# Designing a minibinder against acyl carrier protein

The target is acyl carrier protein from a Pseudomonadota bacterium.

Target sequence: MTVKPTESDLRQLIAGVVNREIGLLTPETSLQDALCIDSIDVLRLLAAAEQRYGIHIADEEMVELRCYGDLLGLLGIRTPEPVS

Starting binder sequence: SKEEIVKGYLKKMGDIYKRIRESKDEEEIVELLKSLEKAVEDAVKELGLRAPEIAEALSLIREMIEERRSDKEKLREVRMNLLAALMAEVWN

In silico complex, binder last:
Amino acid sequence: MTVKPTESDLRQLIAGVVNREIGLLTPETSLQDALCIDSIDVLRLLAAAEQRYGIHIADEEMVELRCYGDLLGLLGIRTPEPVS
Amino acid sequence: SKEEIVKGYLKKMGDIYKRIRESKDEEEIVELLKSLEKAVEDAVKELGLRAPEIAEALSLIREMIEERRSDKEKLREVRMNLLAALMAEVWN
């Protein structure tokens, strides 16, 4: 049985991958630079998300992920943020 | 750019994975697996890939070609090994 993707649940999933304190996550937070995780850890996170949320992420879409906002969009998680 | 080259290979490989999963024709599956092997070899040449994940992926592909059938778990492992190798070229 899969879990509904929510920001709270995603934060918990990220914490399981990152071995350091996660601070404020904004849509602009860099996955690799700000969270200091390498590409292998990002792949582990995405594979875990696929399994946990019962979704498929196209491999070329994974290459385009740079920021937390990209990940939110990929997972279909809505946030209440202004549109410029 | 290197990112565009990687995305191209990942898309080509993804299309092949889908076709293998949808096919029930042994000959078609073998030809698709050979196409996948070729795509990996082309990526290795073009990008200079040396990751041990590449050798593992090729071994699994060749096993399926020899067996003349696909295996869902082997295909998933191939995908993850190729992602690890190719993403490293873009993210590092």

The structures and outcomes described here are computed predictions, plausible but untested by experiment.

## 1. Lys38 to Ala, Leu83 to Phe, Asn92 to Thr

With Lys38 to Ala, Leu83 to Phe and Asn92 to Thr, predicted binding comes out stronger than for the starting design. On binder helix 4, Phe83 keeps the leucine's contacts with target Leu43, Asp59 and Met62 and also reaches Ser39, while binder Met87 shifts from target Leu43 and Met62 to Ser39. Neither Ala38 on helix 2 nor the terminal Thr92 makes a lasting contact, so the larger ring is a likely, though unproven, source of the gain. This variant becomes the baseline.

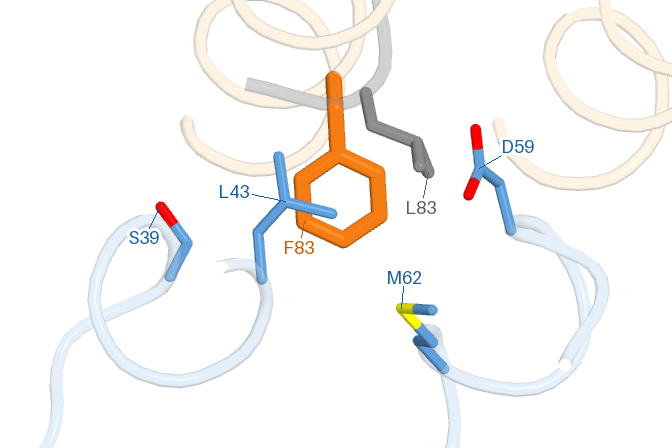
Leu83 to Phe, with the old side chain in gray, the new one in orange, and target Ser39, Leu43, Asp59 and Met62 in blue. Throughout, dashed lines are the polar contacts of just the one model drawn; a bond that most other predictions lack is treated as absent in the text.

## 2. Glu3 to Tyr, Met87 to Leu

On changing Glu3 to Tyr and Met87 to Leu, modelled binding goes down. On helix 1, Tyr3 lies against target Val63 and Glu64 but gives up the glutamate's salt bridge to target Arg66. Leu87 meets target Ser39 and Val63 just as the methionine does. Either the lost charge pair or the branched leucine's fit could be responsible, and the baseline stays.

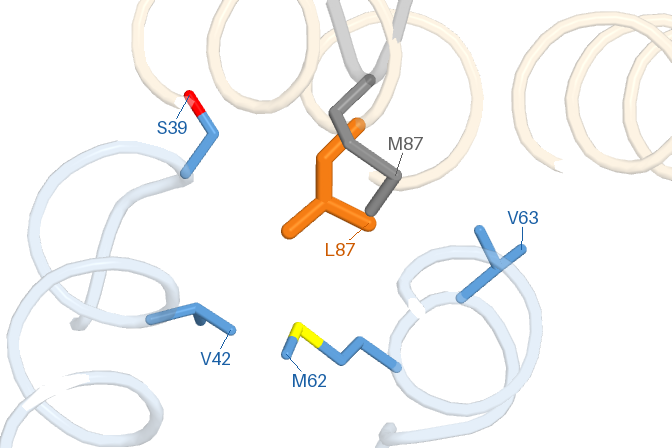
Met87 to Leu, beside target Ser39, Val42, Met62 and Val63.

## 3. Lys7 to Phe, Arg79 to Lys

Introducing Lys7 to Phe and Arg79 to Lys sharply decreases predicted affinity. In the baseline, Lys7 on helix 1 forms a salt bridge with target Glu64, and Arg79 on helix 4 forms one with target Asp59. Phenylalanine removes one charge and lysine shortens the reach of the other, which may undo both links. The variant cannot be placed reliably on the target and is dropped.

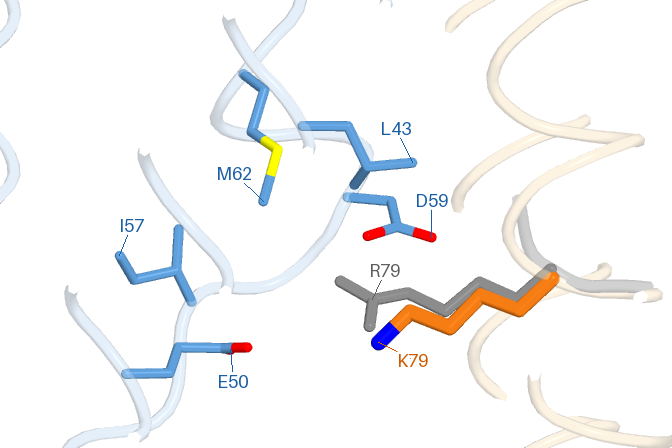
Arg79 to Lys, laid onto the baseline's pose, with target Glu50, Ile57 and Asp59.

## 4. Leu10 to Met, Ala84 to Leu

Carrying Leu10 to Met and Ala84 to Leu, the binder is predicted to bind worse than the baseline. On helix 1, Met10 retains the contacts with target Asp59 and Glu60 and adds Val63. On helix 4, Leu84 retains target Ile40 and adds Ser39. Both touch more of the target, so the contacts do not explain the loss. Neither is kept.

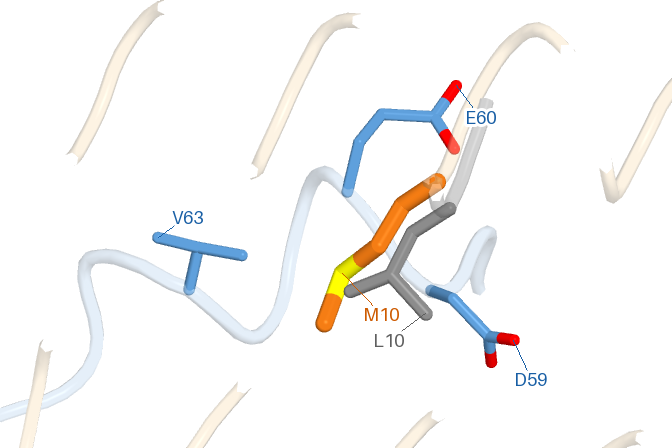
Leu10 to Met, near target Asp59, Glu60 and Val63.

## 5. Glu3 to Lys, Lys11 to Tyr, Phe83 to Asp

With Glu3 to Lys, Lys11 to Tyr and Phe83 to Asp, computed binding comes out far weaker than for the baseline. No dependable pose emerges, leaving only the old contacts to reason from. Glu3 pairs with target Arg66, and Lys11 rests against target Glu60. Asp83 would put a carboxylate between hydrophobic target Leu43 and Met62, close to the acidic Asp59. That looks the most costly change, although it is not tested alone. All three are discarded.

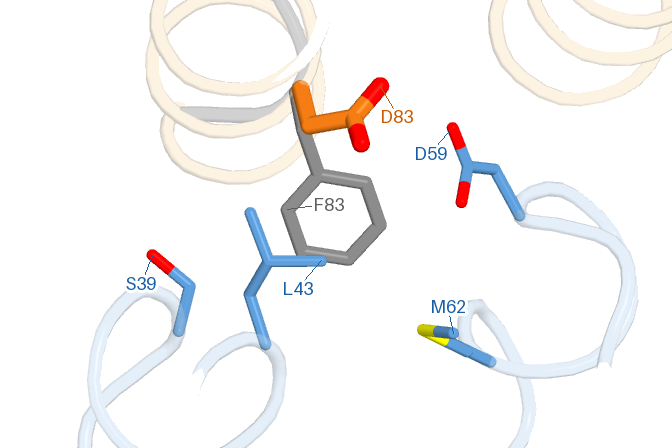
Phe83 to Asp, superimposed on the baseline's pose, with target Ser39, Leu43, Asp59 and Met62.

## 6. Arg79 to Ser, Phe83 to Trp

For Arg79 to Ser with Phe83 to Trp, predicted binding goes down steeply. Serine cannot replace the arginine's salt bridge to target Asp59, and tryptophan may be too bulky for the phenylalanine's place against target Leu43 and Met62. The variant's placement is too uncertain to check either idea, and the baseline stands.

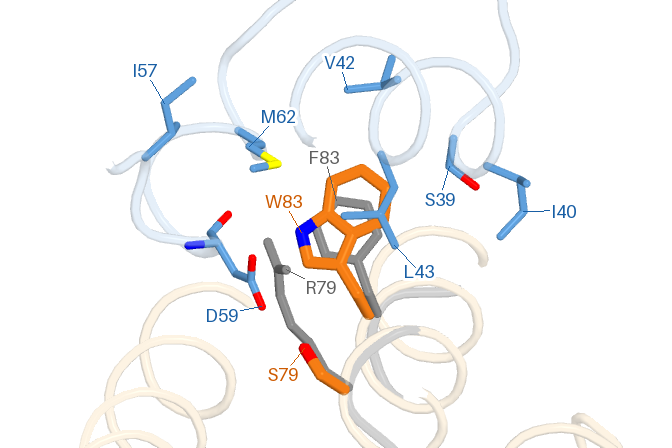
Phe83 to Trp and Arg79 to Ser, laid onto the baseline's pose, with target Ser39, Leu43, Ile57, Asp59 and Met62.

## 7. Met80 to Trp, Phe83 to Leu

Introducing Met80 to Trp and Phe83 to Leu greatly increases predicted affinity. Met80, on helix 4, touches only target Leu43, whereas the indole spreads across Leu43, Leu46, Ala47 and Met62. Position 83 returns to its original leucine, releasing target Ser39 but holding Leu43, Asp59 and Met62. Nearby, binder Arg79 regains two interactions seen in the starting design: a salt bridge to target Glu50 and a hydrogen bond to the backbone of target Ile57.

Covering the hydrophobic patch with a broad ring probably matters, and the smaller leucine may give its neighbors room to settle. Both mutations enter the new baseline.

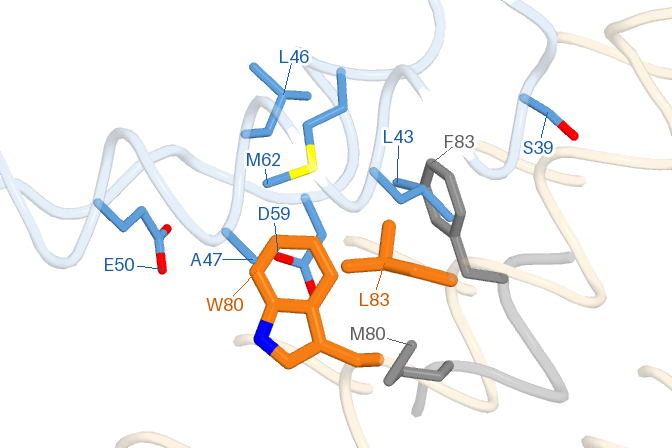
Met80 to Trp and Phe83 to Leu, facing target Leu43, Leu46, Ala47, Glu50, Asp59 and Met62.

## 8. Leu10 to Thr, Trp91 to Tyr

Carrying Leu10 to Thr and Trp91 to Tyr, the binder is expected to bind worse than the baseline. Trp91, in the binder's terminal loop, contacts target Gln32, Asp38, Ser39, Val42 and Leu65. Tyrosine reaches target Arg66 and hydrogen-bonds to the Leu65 backbone but loses Asp38 and Val42, suggesting that it fills the site less well. Thr10 adds target Val63 to Asp59 and Glu60, yet binder Glu3 and Lys7 stop resting against that valine. Neither mutation is retained.

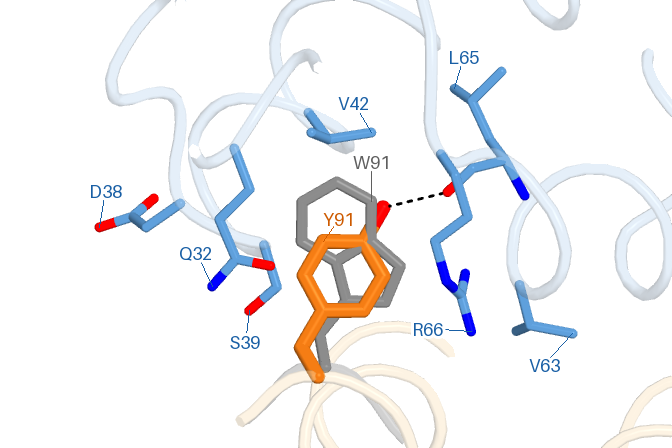
Trp91 to Tyr, among target Gln32, Asp38, Ser39, Val42, Leu65 and Arg66.

## 9. Arg21 to Lys, Ala38 to Ser, Trp80 to Asp

With Arg21 to Lys, Ala38 to Ser and Trp80 to Asp, modelled binding comes out far weaker than for the baseline. Binder positions 21 and 38 make no lasting contact before or after, so suspicion falls on Asp80. This short, charged side chain only grazes target Leu43 and abandons Leu46, Ala47 and Met62. Binder Arg79 also loses its links to target Glu50 and Ile57. The baseline is unchanged.

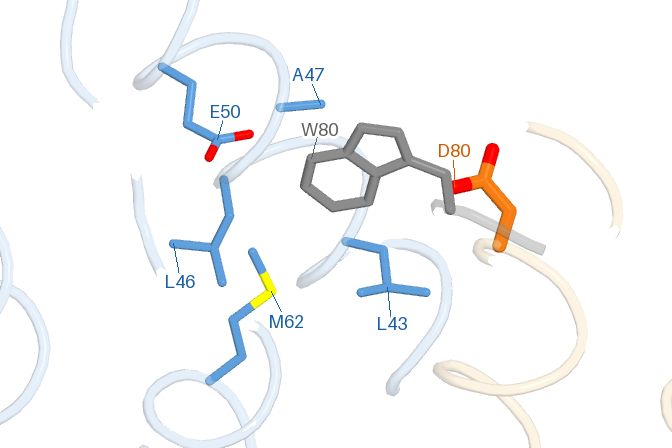
Trp80 to Asp, opposite target Leu43, Leu46, Ala47, Glu50 and Met62.

## 10. Arg79 to Thr, Trp91 to His

On changing Arg79 to Thr and Trp91 to His, predicted binding falls sharply, and the variant finds no convincing position on the target. Threonine lacks the charge and length to bridge target Glu50 and Asp59, while histidine offers less nonpolar surface than tryptophan to target Val42 and Leu65. Two separate attachment points are probably weakened at once, and the pair is set aside.

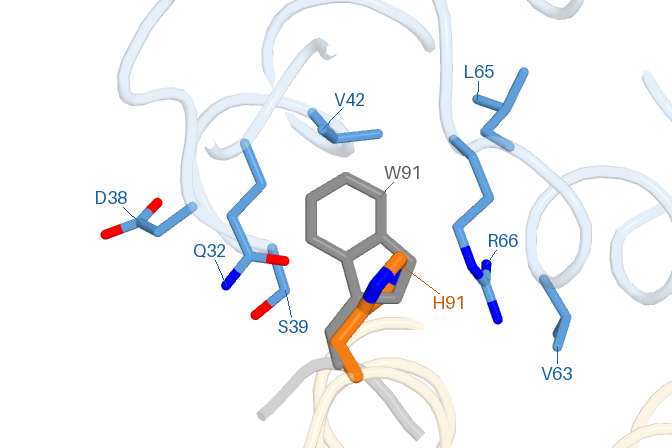
Trp91 to His, overlaid on the baseline's pose, with target Gln32, Ser39, Val42 and Leu65.

## 11. Glu3 to Arg, Arg76 to Thr

Introducing Glu3 to Arg and Arg76 to Thr increases computed affinity. Arg3 stays against target Val63 and adds a hydrogen bond to its backbone, although the salt bridge to target Arg66 gives way to a close approach of like charges. On helix 4, Thr76 loses the arginine's glancing contact with target Ala47.

Elsewhere, binder Trp91 gains a hydrogen bond to the backbone of target Ile37, binder Val90 leaves target Val63, and binder Glu4 approaches target Glu64. The new hydrogen bonds may outweigh the repulsions, but neither mutation can be credited alone. This variant becomes the baseline.

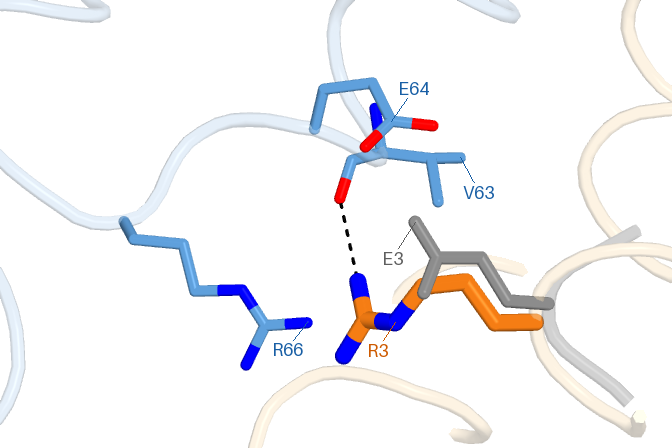
Glu3 to Arg, beside target Val63, Glu64 and Arg66.

## 12. Leu10 to Phe, Arg79 to Lys

Carrying Leu10 to Phe and Arg79 to Lys, the binder is predicted to bind far worse than the baseline. Phe10 keeps target Asp59 and Glu60 and adds Val63. Lys79 merely brushes target Asp59, losing both salt bridges and the backbone hydrogen bond, and binder Trp80 slips off target Leu46 and Met62. Positive charge alone seems insufficient here, perhaps because a single amino group cannot span the partners that a guanidinium can. The variant is dropped.

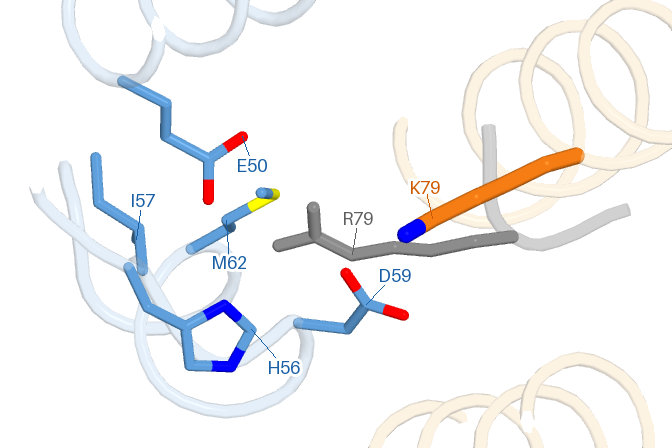
Arg79 to Lys, with target Glu50, His56, Ile57, Asp59 and Met62.

## 13. Glu4 to Asp, Leu10 to Phe

With Glu4 to Asp and Leu10 to Phe, predicted binding comes out weaker than for the baseline. The shorter Asp4, on helix 1, withdraws from the like charge of target Glu64, and Phe10 again adds target Val63, so the contacts offer no clear cause. The loss is milder than in variant 12, which shares Phe10, pointing to Lys79 as a further burden there. Neither mutation is kept.

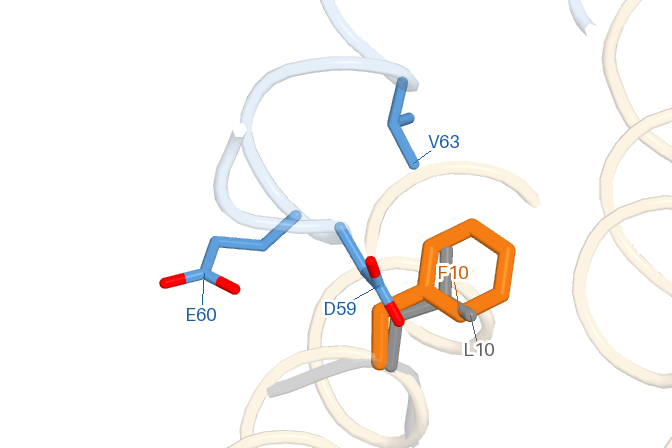
Leu10 to Phe, next to target Asp59, Glu60 and Val63.

## 14. Lys7 to Glu, Leu83 to Met

For Lys7 to Glu with Leu83 to Met, modelled binding goes down. Glu7 touches target Val63 but turns the salt bridge with target Glu64 into a meeting of two negative charges. Met83 keeps the leucine's partners, target Leu43, Asp59 and Met62, with some rearrangement around binder Met87 and Trp91. The charge reversal is the simpler explanation, though not an isolated one. The baseline stays.

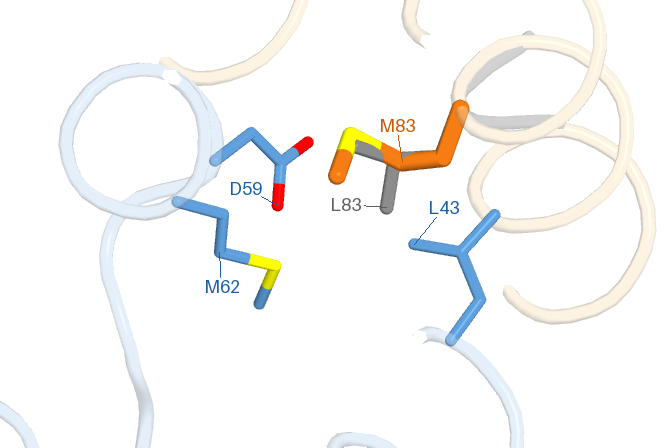
Leu83 to Met, against target Leu43, Asp59 and Met62.

## 15. Lys7 to Arg, Arg79 to Asn, Trp91 to Phe

Introducing Lys7 to Arg, Arg79 to Asn and Trp91 to Phe greatly decreases predicted affinity and leaves the binding mode unresolved. Arg7 could in principle still pair with target Glu64. Neutral Asn79, however, cannot form salt bridges with target Glu50 and Asp59, and Phe91 has no ring NH to offer the backbone of target Ile37. Those losses plausibly account for the result, and none of the mutations goes forward.

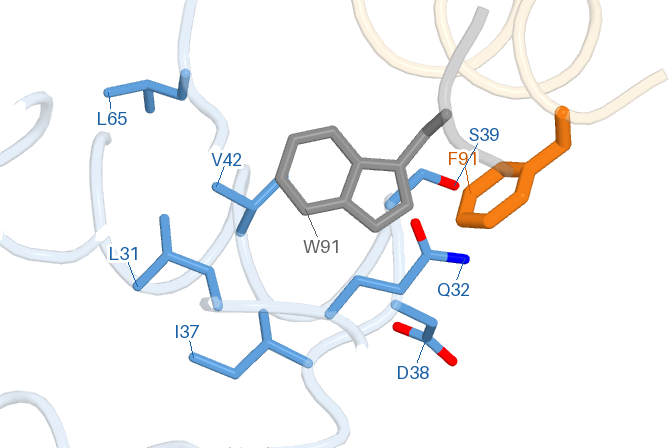
Trp91 to Phe, laid onto the baseline's pose, with target Leu31, Gln32, Ile37, Val42 and Leu65.

## 16. Leu83 to Pro, Met87 to Arg

Carrying Leu83 to Pro and Met87 to Arg, the binder is expected to bind far worse than the baseline. Pro83 holds target Leu43 but loses Asp59 and Met62, and proline is liable to distort helix 4. Where Met87 lies against target Leu43, Met62 and Val63, arginine hydrogen-bonds to target Ser39 and the backbones of Met62 and Leu65, which may not repay placing a charge on this largely nonpolar surface. Binder Arg79 also loses its bridge to target Glu50. Both mutations are discarded.

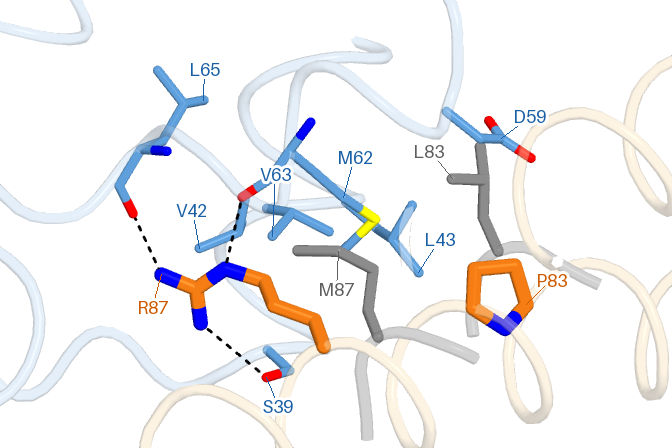
Leu83 to Pro and Met87 to Arg, with target Ser39, Leu43, Asp59, Met62, Val63 and Leu65.

## 17. Ala84 to Ile, Trp91 to Lys

With Ala84 to Ile and Trp91 to Lys, computed binding comes out weaker than for the baseline. Ile84 firms up the alanine's faint contacts with target Ile40 and Leu43. Lys91 hydrogen-bonds to target Gln32 and Ser39 but gives up the indole's packing against Leu31, Val42 and Leu65 and its bond to the Ile37 backbone. The new contacts probably fail to compensate for the ring, and the baseline is retained.

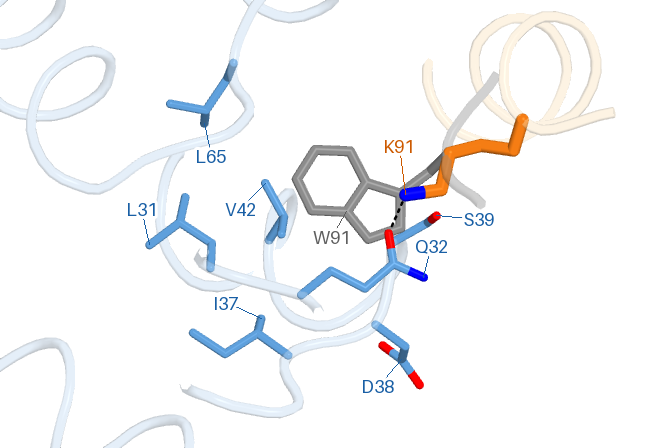
Trp91 to Lys, among target Leu31, Gln32, Ile37, Ser39, Val42 and Leu65.

## The best design and what the target wants

The best design is variant 11, predicted to bind far better than the start. It carries Glu3 to Arg, Lys38 to Ala, Arg76 to Thr, Met80 to Trp and Asn92 to Thr.

Final binder sequence: SKREIVKGYLKKMGDIYKRIRESKDEEEIVELLKSLEAAVEDAVKELGLRAPEIAEALSLIREMIEERRSDKEKLTEVRWNLLAALMAEVWT

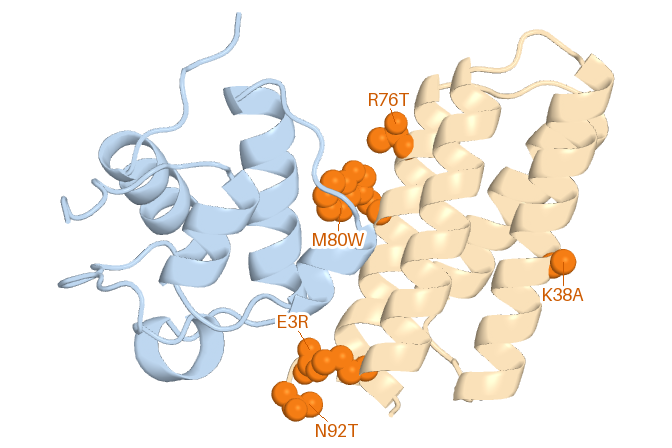
The final complex, with the target in pale blue, the binder in pale orange and side chains that differ from the start as orange spheres.

The predictions favor a hydrophobic face on binder helix 4, with Trp80, Leu83 and Met87 covering target Leu43, Leu46, Ala47, Met62 and Val63. Beside it they favor arginine at binder position 79, tying together target Glu50, Asp59 and the Ile57 backbone; every variant that replaces it fares far worse. At binder position 91 they prefer tryptophan, which combines broad packing with a hydrogen bond to the target backbone. Helix 1 supports the edge, with Arg3 at target Val63, Lys7 paired with target Glu64, and Leu10 and Lys11 against target Glu60.

The predictions argue against acidic residues at binder positions 7, 80 and 83, proline within helix 4, and smaller side chains at 79 or 91. Extra contacts from substitutions at 10 and 84 bring no gain in the combinations tried. Because every variant changes several residues, each of these preferences remains an inference.